# Reading a nanobody interface with acylphosphatase

The target is an acylphosphatase from Planctomycetota, possibly one domain of the full protein, and the binder is a 126-residue nanobody.

Target sequence: MNESSEETGRRLRVIYHGRVQGVGFRFTTASLARRYPVVGYVRNVPNGTVELVVEGEAGAVDEFLQAIERTFRGYIHNWDVVELPPGERFERFEIRY

Starting nanobody: QVQLQESGGGLVMTGGSLRLSCAVSGRSILNLTMAWFRQAPGKEREFVSGMRWATGVTYSADSVKDRFTISRDKTKNTVYLQMNSLKPEDTAVYYCAASNSFLTPLGPDPEEYDYWGQGTQVTVSS

Predicted structure:
Amino acid sequence: MNESSEETGRRLRVIYHGRVQGVGFRFTTASLARRYPVVGYVRNVPNGTVELVVEGEAGAVDEFLQAIERTFRGYIHNWDVVELPPGERFERFEIRY
Amino acid sequence: QVQLQESGGGLVMTGGSLRLSCAVSGRSILNLTMAWFRQAPGKEREFVSGMRWATGVTYSADSVKDRFTISRDKTKNTVYLQMNSLKPEDTAVYYCAASNSFLTPLGPDPEEYDYWGQGTQVTVSS
């Protein structure tokens, strides 16, 4: 009985902590996003963290997040995840400044 | 910190059903990867089923995937394991586990899980 909103999509905000700026994180994340049917953005935050907002089907979002974390294992020290309410529609995945 | 408390174990006949519950308390549950493990006497702790809370993505061991279902209730911060068509080989202590890591693959390695409940006994009689 898994026919809830989980199958229609997920919209998550992830904040990555660690050695995540100046290491190609945004570029690599955007490159990875092309392999999954996800939209949203990634940006550097002035406090030294990286913000990712991602929207897509639950499985695609899950696989995308795992790919990021496998690529940057050792750089990511911690993360925060929140589910975002419906809001801004994204047409593509992009780097924001 | 995260605390996990299992309930719902007991004695059941072969072919019967049980639903285990794992109440989660502490800080944000959205960061968690949740799993059920089981351990029969004299055996290693064995992965049963897991779920990423934020995405709802699940994975179950092949031995149980057509009989057991992991699910969640977001309003109660509770994870469930619905066990149907129970067999004597399902007899074990069942543990709820959680990792404070979205990195944790859904899969069998208990060393990837940071938090554990105390376990609930499930006994399936012939």

Residues are numbered sequentially along each chain, not by an antibody scheme. All structures are computed, and each substitution's effect is inferred from the predicted interface rather than measured.

The starting design lies across a target helix and its neighboring strands. In CDR1, N31 hydrogen bonds to the backbone of target V81. CDR2 gathers around the helix's D62 and reaches the target's R10, while CDR3 lays F102 and L103 against target W79 and the helix. Substitutions below are always in the binder.

## Candidate 1

W becomes G at position 53, and S becomes V at 101. W53 has no steady target contact, and S101 only grazes target W79.

The pair is predicted to be advantageous and gives the new running best. G53 makes no steady contact and V101 brushes target E69. Binder A54 gains contact with target V81, while framework R72 loses its salt bridge to target E6. Removing the bulky ring may let CDR2 settle, but neither substitution is isolated.

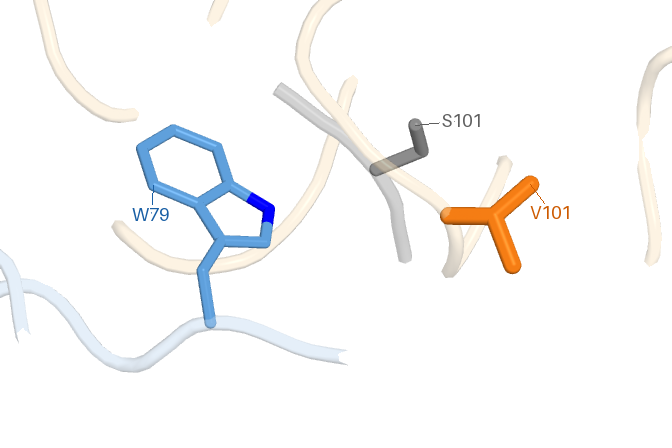
S to V at position 101 near target W79, with the old side chain gray, the new one orange and target residues blue. These views use one predicted model apiece and draw its polar contacts as dashes; a bond that most other predictions lack is treated as absent in the text.

## Candidate 2

The substitutions are L to P at position 30 and R to P at 52. L30 lightly touches target V81 and E83; R52 forms a salt bridge with target D62 and a hydrogen bond with Q66.

The prediction is severely damaging, with no reliable binding arrangement. Proline cannot replace arginine's polar contacts, and either proline could distort its loop.

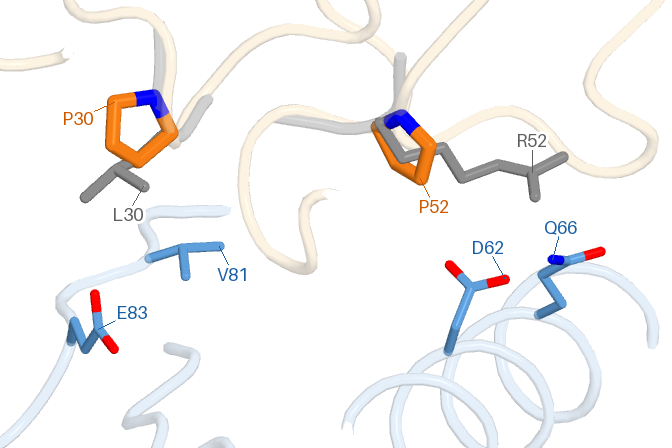
R to P at position 52 and L to P at 30, with target D62, Q66, V81 and E83.

## Candidate 3

L changes to F at position 32, a CDR1 site without steady target contact.

This is predicted to be helpful and is carried forward. F32 also stays off the target, but the nanobody shifts: V57 meets target A58, and L103 trades target L65 for E69 and R70. The benefit is probably indirect, perhaps through how the ring supports the loops.

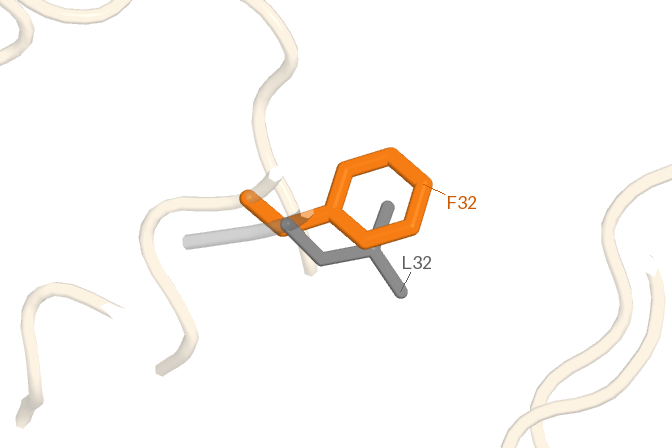
L to F at position 32, with no target residue close enough to draw.

## Candidate 4

P becomes S at position 105, in CDR3. The proline has no lasting contact with the target.

The substitution is predicted to be harmless, with no clear gain, so the running best stays. S105 makes no steady contact either, although binder R52 and L103 lose some packing. Proline's rigidity seems dispensable here.

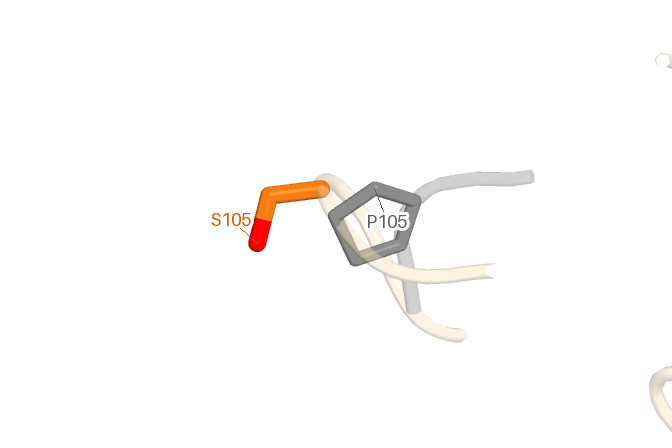
P to S at position 105, with no target residue near enough to show.

## Candidate 5

This candidate has R to Y at position 52 and F to L at 102. R52 engages target D62 and Q66, and F102 rests against target E69 and W79.

Together they are predicted to be very harmful. Y52 still lies against D62 but loses the salt bridge and the hydrogen bond to Q66. L102 keeps both partners, while binder V57 and L103 lose contacts. The missing positive charge is a plausible cause, though the smaller side chain at 102 may contribute.

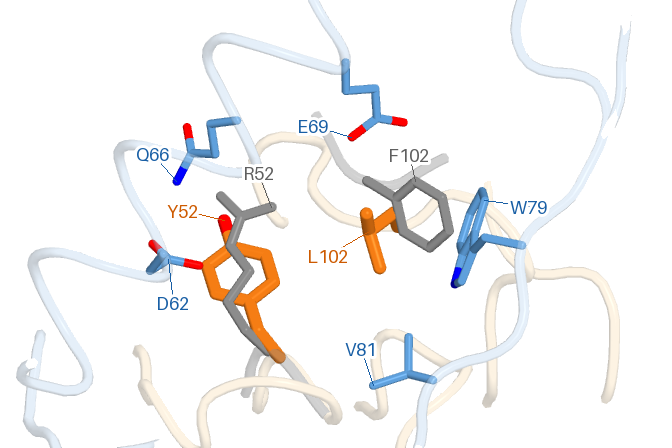
F to L at position 102 and R to Y at 52, with target D62, Q66, E69 and W79.

## Candidate 6

G becomes A at position 56, and Y becomes R at 59. G56 skims target R10; Y59 has no steady contact.

The pair is predicted to be tolerated, without displacing the running best. A56 grazes target E6 and R10, and R59 stays clear. Binder T104 gains contact with target Q66 as V57 and L103 lose some packing. There appears to be room for a methyl group at 56.

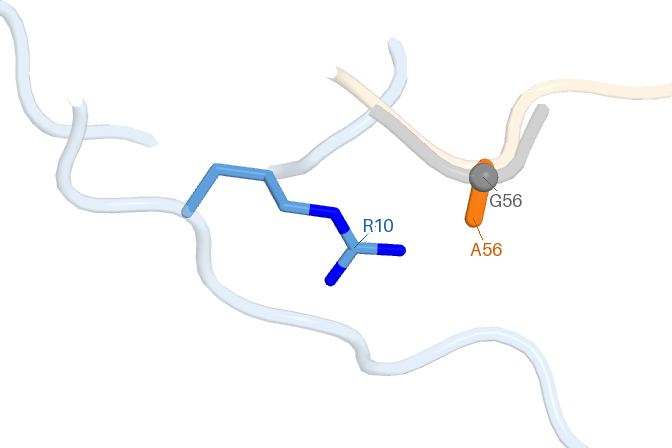
G to A at position 56 beside target R10.

## Candidate 7

T changes to M at position 55 and V to K at 57. T55 sits against target V61 and D62, hydrogen bonding to D62 and, through its backbone, to R10. V57 covers target A58 and D62.

A strongly damaging effect is predicted, and the model cannot place the nanobody confidently. Both new side chains are long, so one or both may crowd the start of the helix.

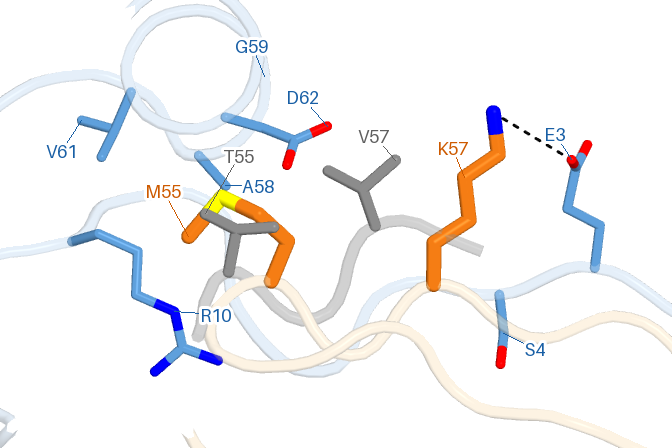
T to M at position 55 and V to K at 57, with target R10, A58, V61 and D62.

## Candidate 8

The substitutions are L to F at position 30, G to E at 56 and F to L at 102. On the target, L30 contacts V81 and V82, G56 grazes R10, and F102 meets E69 and W79.

The combination is predicted to be highly damaging. F30 exchanges V82 for E83, E56 forms a salt bridge with R10, and L102 keeps its partners, while binder R52 loses packing against target Q66. These contacts do not explain so large a decline, though leucine at 102 is shared with candidate 5. A new salt bridge does not guarantee a better design.

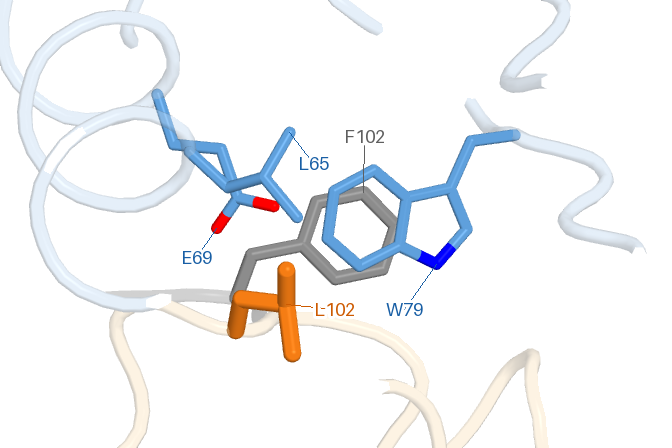
F to L at position 102, with target L65, E69 and W79.

## Candidate 9

N becomes W at position 31, and F becomes Y at 102. N31 hydrogen bonds with the target strand at W79 and V81; F102 leans on target E69 and W79.

This is predicted to be very harmful, leaving no dependable pose. Tryptophan may be too large to lie along the strand, and tyrosine's hydroxyl may fit poorly, but their effects cannot be separated.

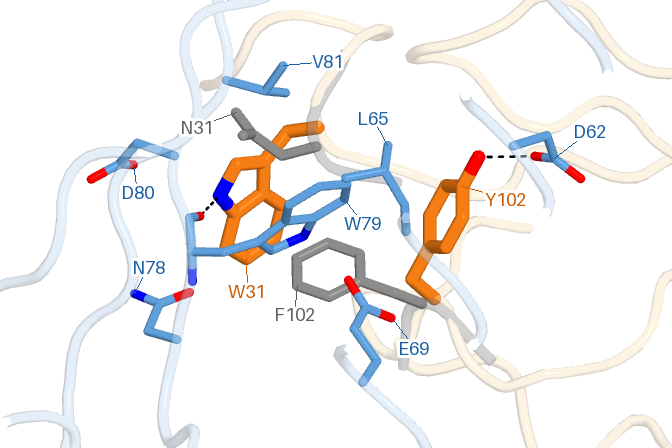
F to Y at position 102 and N to W at 31, with target E69, W79, D80 and V81.

## Candidate 10

Here N changes to D at position 31, A to L at 54 and F to A at 102. N31 bonds to the target strand, A54 lightly touches target R10, L12 and V81, and F102 contacts target E69 and W79.

The predicted damage is large, and no trustworthy complex emerges. Each substitution offers a possible cause: negative charge near target D80, extra bulk at 54, or the loss of the ring against W79.

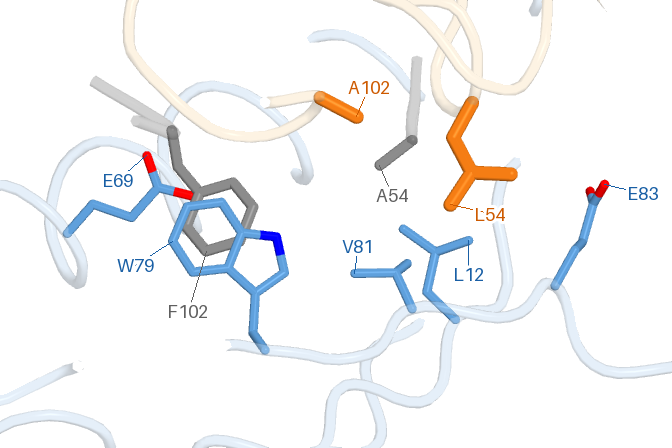
A to L at position 54 and F to A at 102, with target L12, E69, W79 and V81.

## Candidate 11

G returns to W at position 53, V returns to S at 101, and E becomes D at 111. Of the old residues, only V101 reaches the target, brushing E69.

The set is predicted to be severely harmful. S101 hydrogen bonds to E69, while W53 and D111 make no steady contact. In CDR1, R27 loses its bonds to target W79 and D80, and N31 loses its bond to W79. The restored tryptophan may disturb that loop, although this is not tested alone.

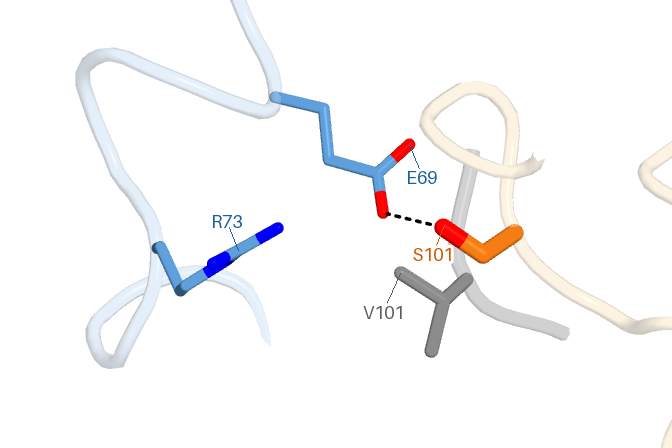
V to S at position 101, with target E69 and R73.

## Candidate 12

V becomes S at position 57, where valine lies against target A58 and D62.

This single substitution is predicted to be very damaging. Serine only skims those residues, and binder R52 loses packing against D62. Valine's compact, nonpolar branch probably both covers the helix and supports the arginine's contact.

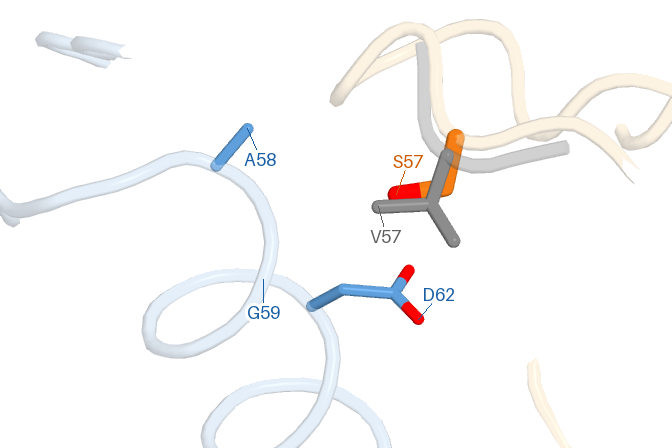
V to S at position 57, with target A58, G59 and D62.

## Candidate 13

T changes to K at position 55, G to D at 56 and L to G at 103. T55 contacts target R10, V61 and D62, and G56 grazes R10. L103 lies against target E69, R70 and R73, with a backbone hydrogen bond to E69.

The prediction is strongly harmful, with no confident placement. Lysine may overfill position 55, and glycine removes the side chain that covers the helix's far end. Aspartate's share is unknown.

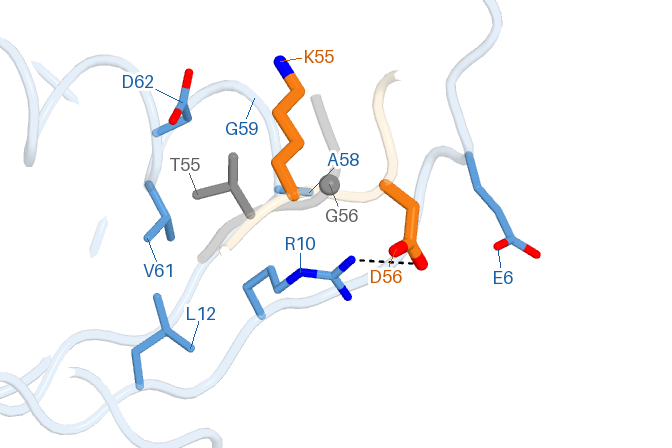
T to K at position 55 and G to D at 56, with target R10, A58, V61 and D62.

## Candidate 14

A becomes I at position 54, which lightly touches target R10, L12 and V81.

Alone, this is predicted to be severely damaging; the model finds no reliable way to seat the nanobody. Together with leucine in candidate 10, it suggests that alanine's light contacts conceal a tight space.

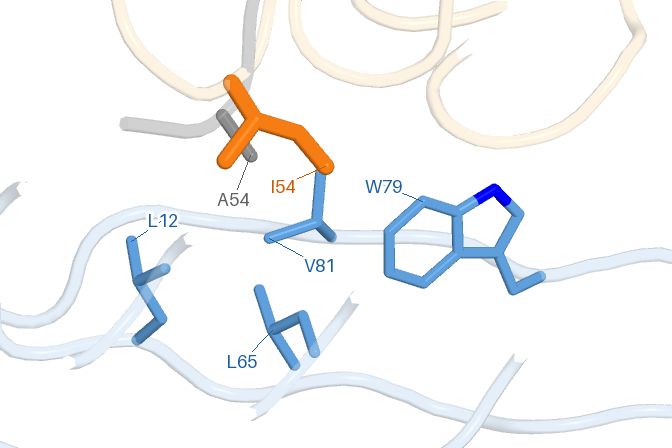
A to I at position 54, with target L12, L65, W79 and V81.

## Candidate 15

The substitutions are T to A at position 55, V to S at 101 and P to S at 105. T55 contacts target R10, V61 and D62, V101 brushes target E69, and P105 has no steady contact.

The trio is predicted to be advantageous and becomes the running best. A55 gives up the hydrogen bond to D62 but keeps the backbone bond to R10, and nestles against target A58 and D62. S101 hydrogen bonds to E69, and S105 stays clear. Binder N31 gains packing against target W79, while F102 loses it against E69.

Serine at 105 was neutral alone, so the smaller residue at 55 or the new bond from 101 is the likelier source. Serine at 101 also now looks an unlikely sole cause of candidate 11's decline.

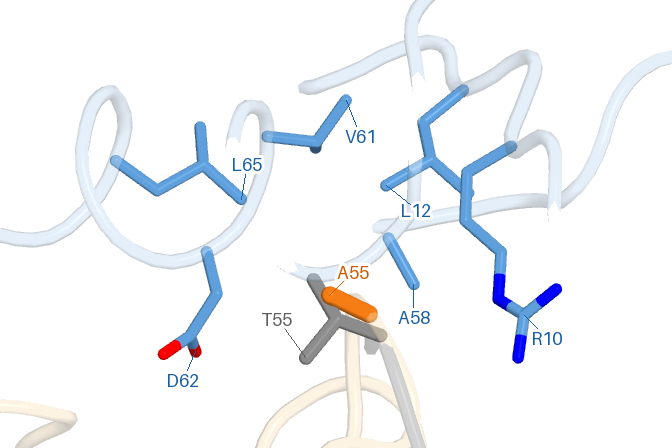
T to A at position 55, with target R10, A58, V61 and D62.

## Candidate 16

N becomes D at position 31, A returns to T at 55, and P becomes E at 110. N31 holds target W79 and V81, A55 touches target R10, A58 and D62, and P110 has no steady contact.

A very harmful effect is predicted, and the pose shifts. T55 regains its earlier contacts and E110 stays off the target. D31 keeps the strand hydrogen bonds but puts negative charge beside target D80, which loses its salt bridge with binder R27. Repulsion is a likely contributor.

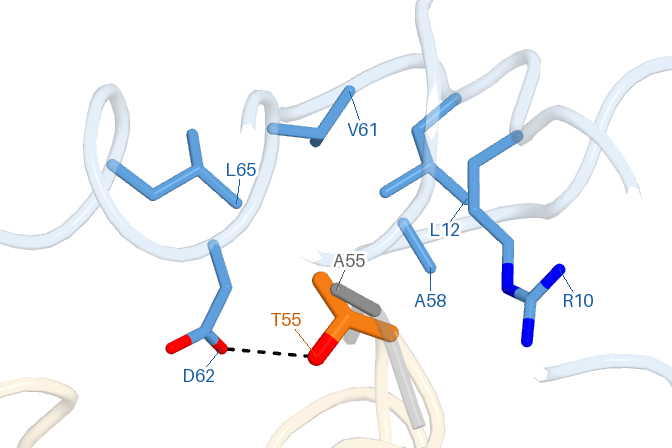
A to T at position 55, with target R10, A58, V61 and D62.

## Candidate 17

A changes to T at position 55 and T to V at 104. A55 contacts target R10, A58 and D62; T104 has no steady contact.

The pair is predicted to be harmful, though less so than candidate 16. T55 again hydrogen bonds to D62, and V104 stays clear. Binder F102 gains helix contacts, but N31 loses packing against target W79. Both returns to threonine accompany a decline, hinting that alanine fits better, though neither isolates it.

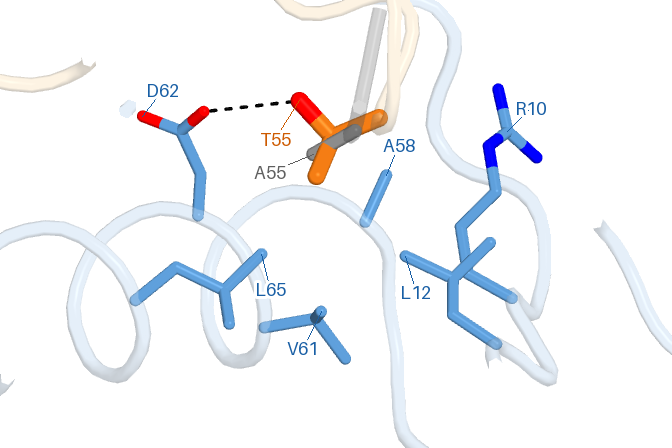
A to T at position 55, shown among target R10, L12, A58 and D62.

## What this target wants

The overall best is candidate 15, with a confidently modelled interface predicted to be far better than the start. It carries L to F at position 32, W to G at 53, T to A at 55 and P to S at 105, with serine restored at 101.

Final nanobody: QVQLQESGGGLVMTGGSLRLSCAVSGRSILNFTMAWFRQAPGKEREFVSGMRGAAGVTYSADSVKDRFTISRDKTKNTVYLQMNSLKPEDTAVYYCAASNSFLTSLGPDPEEYDYWGQGTQVTVSS

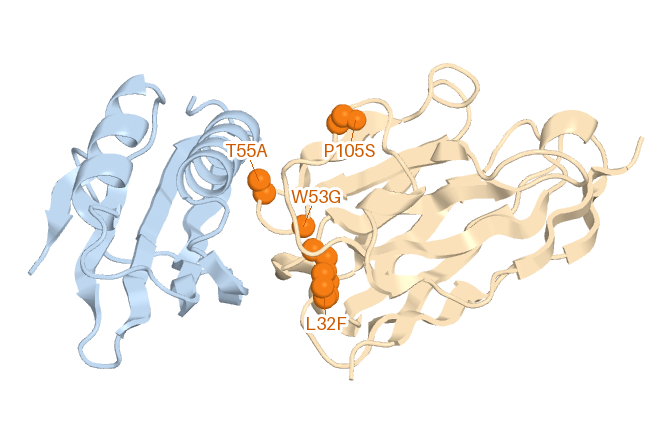
The final complex, with the target pale blue, the binder pale orange and side chains that differ from the start as orange spheres.

Along the target's W79 to V82 strand, the predictions favor a CDR1 with neutral, hydrogen-bonding N31, nonpolar L30, and R27 paired with target D80. Behind the interface, they favor F32 and probably G53.

Near the start of the target helix, they favor positive R52 against D62, small residues at binder positions 54 and 55, and a compact, nonpolar V57. Further along, the preferred CDR3 places aromatic F102 on target W79 and nonpolar L103 over Q66, E69 and R70, with S101 bonding to E69.

The clearest things to avoid are bulk at 54 and serine at 57, each predicted to be very damaging alone. Evidence from combined substitutions also argues against long side chains at 55, negative charge at 31, and replacing R52 or F102.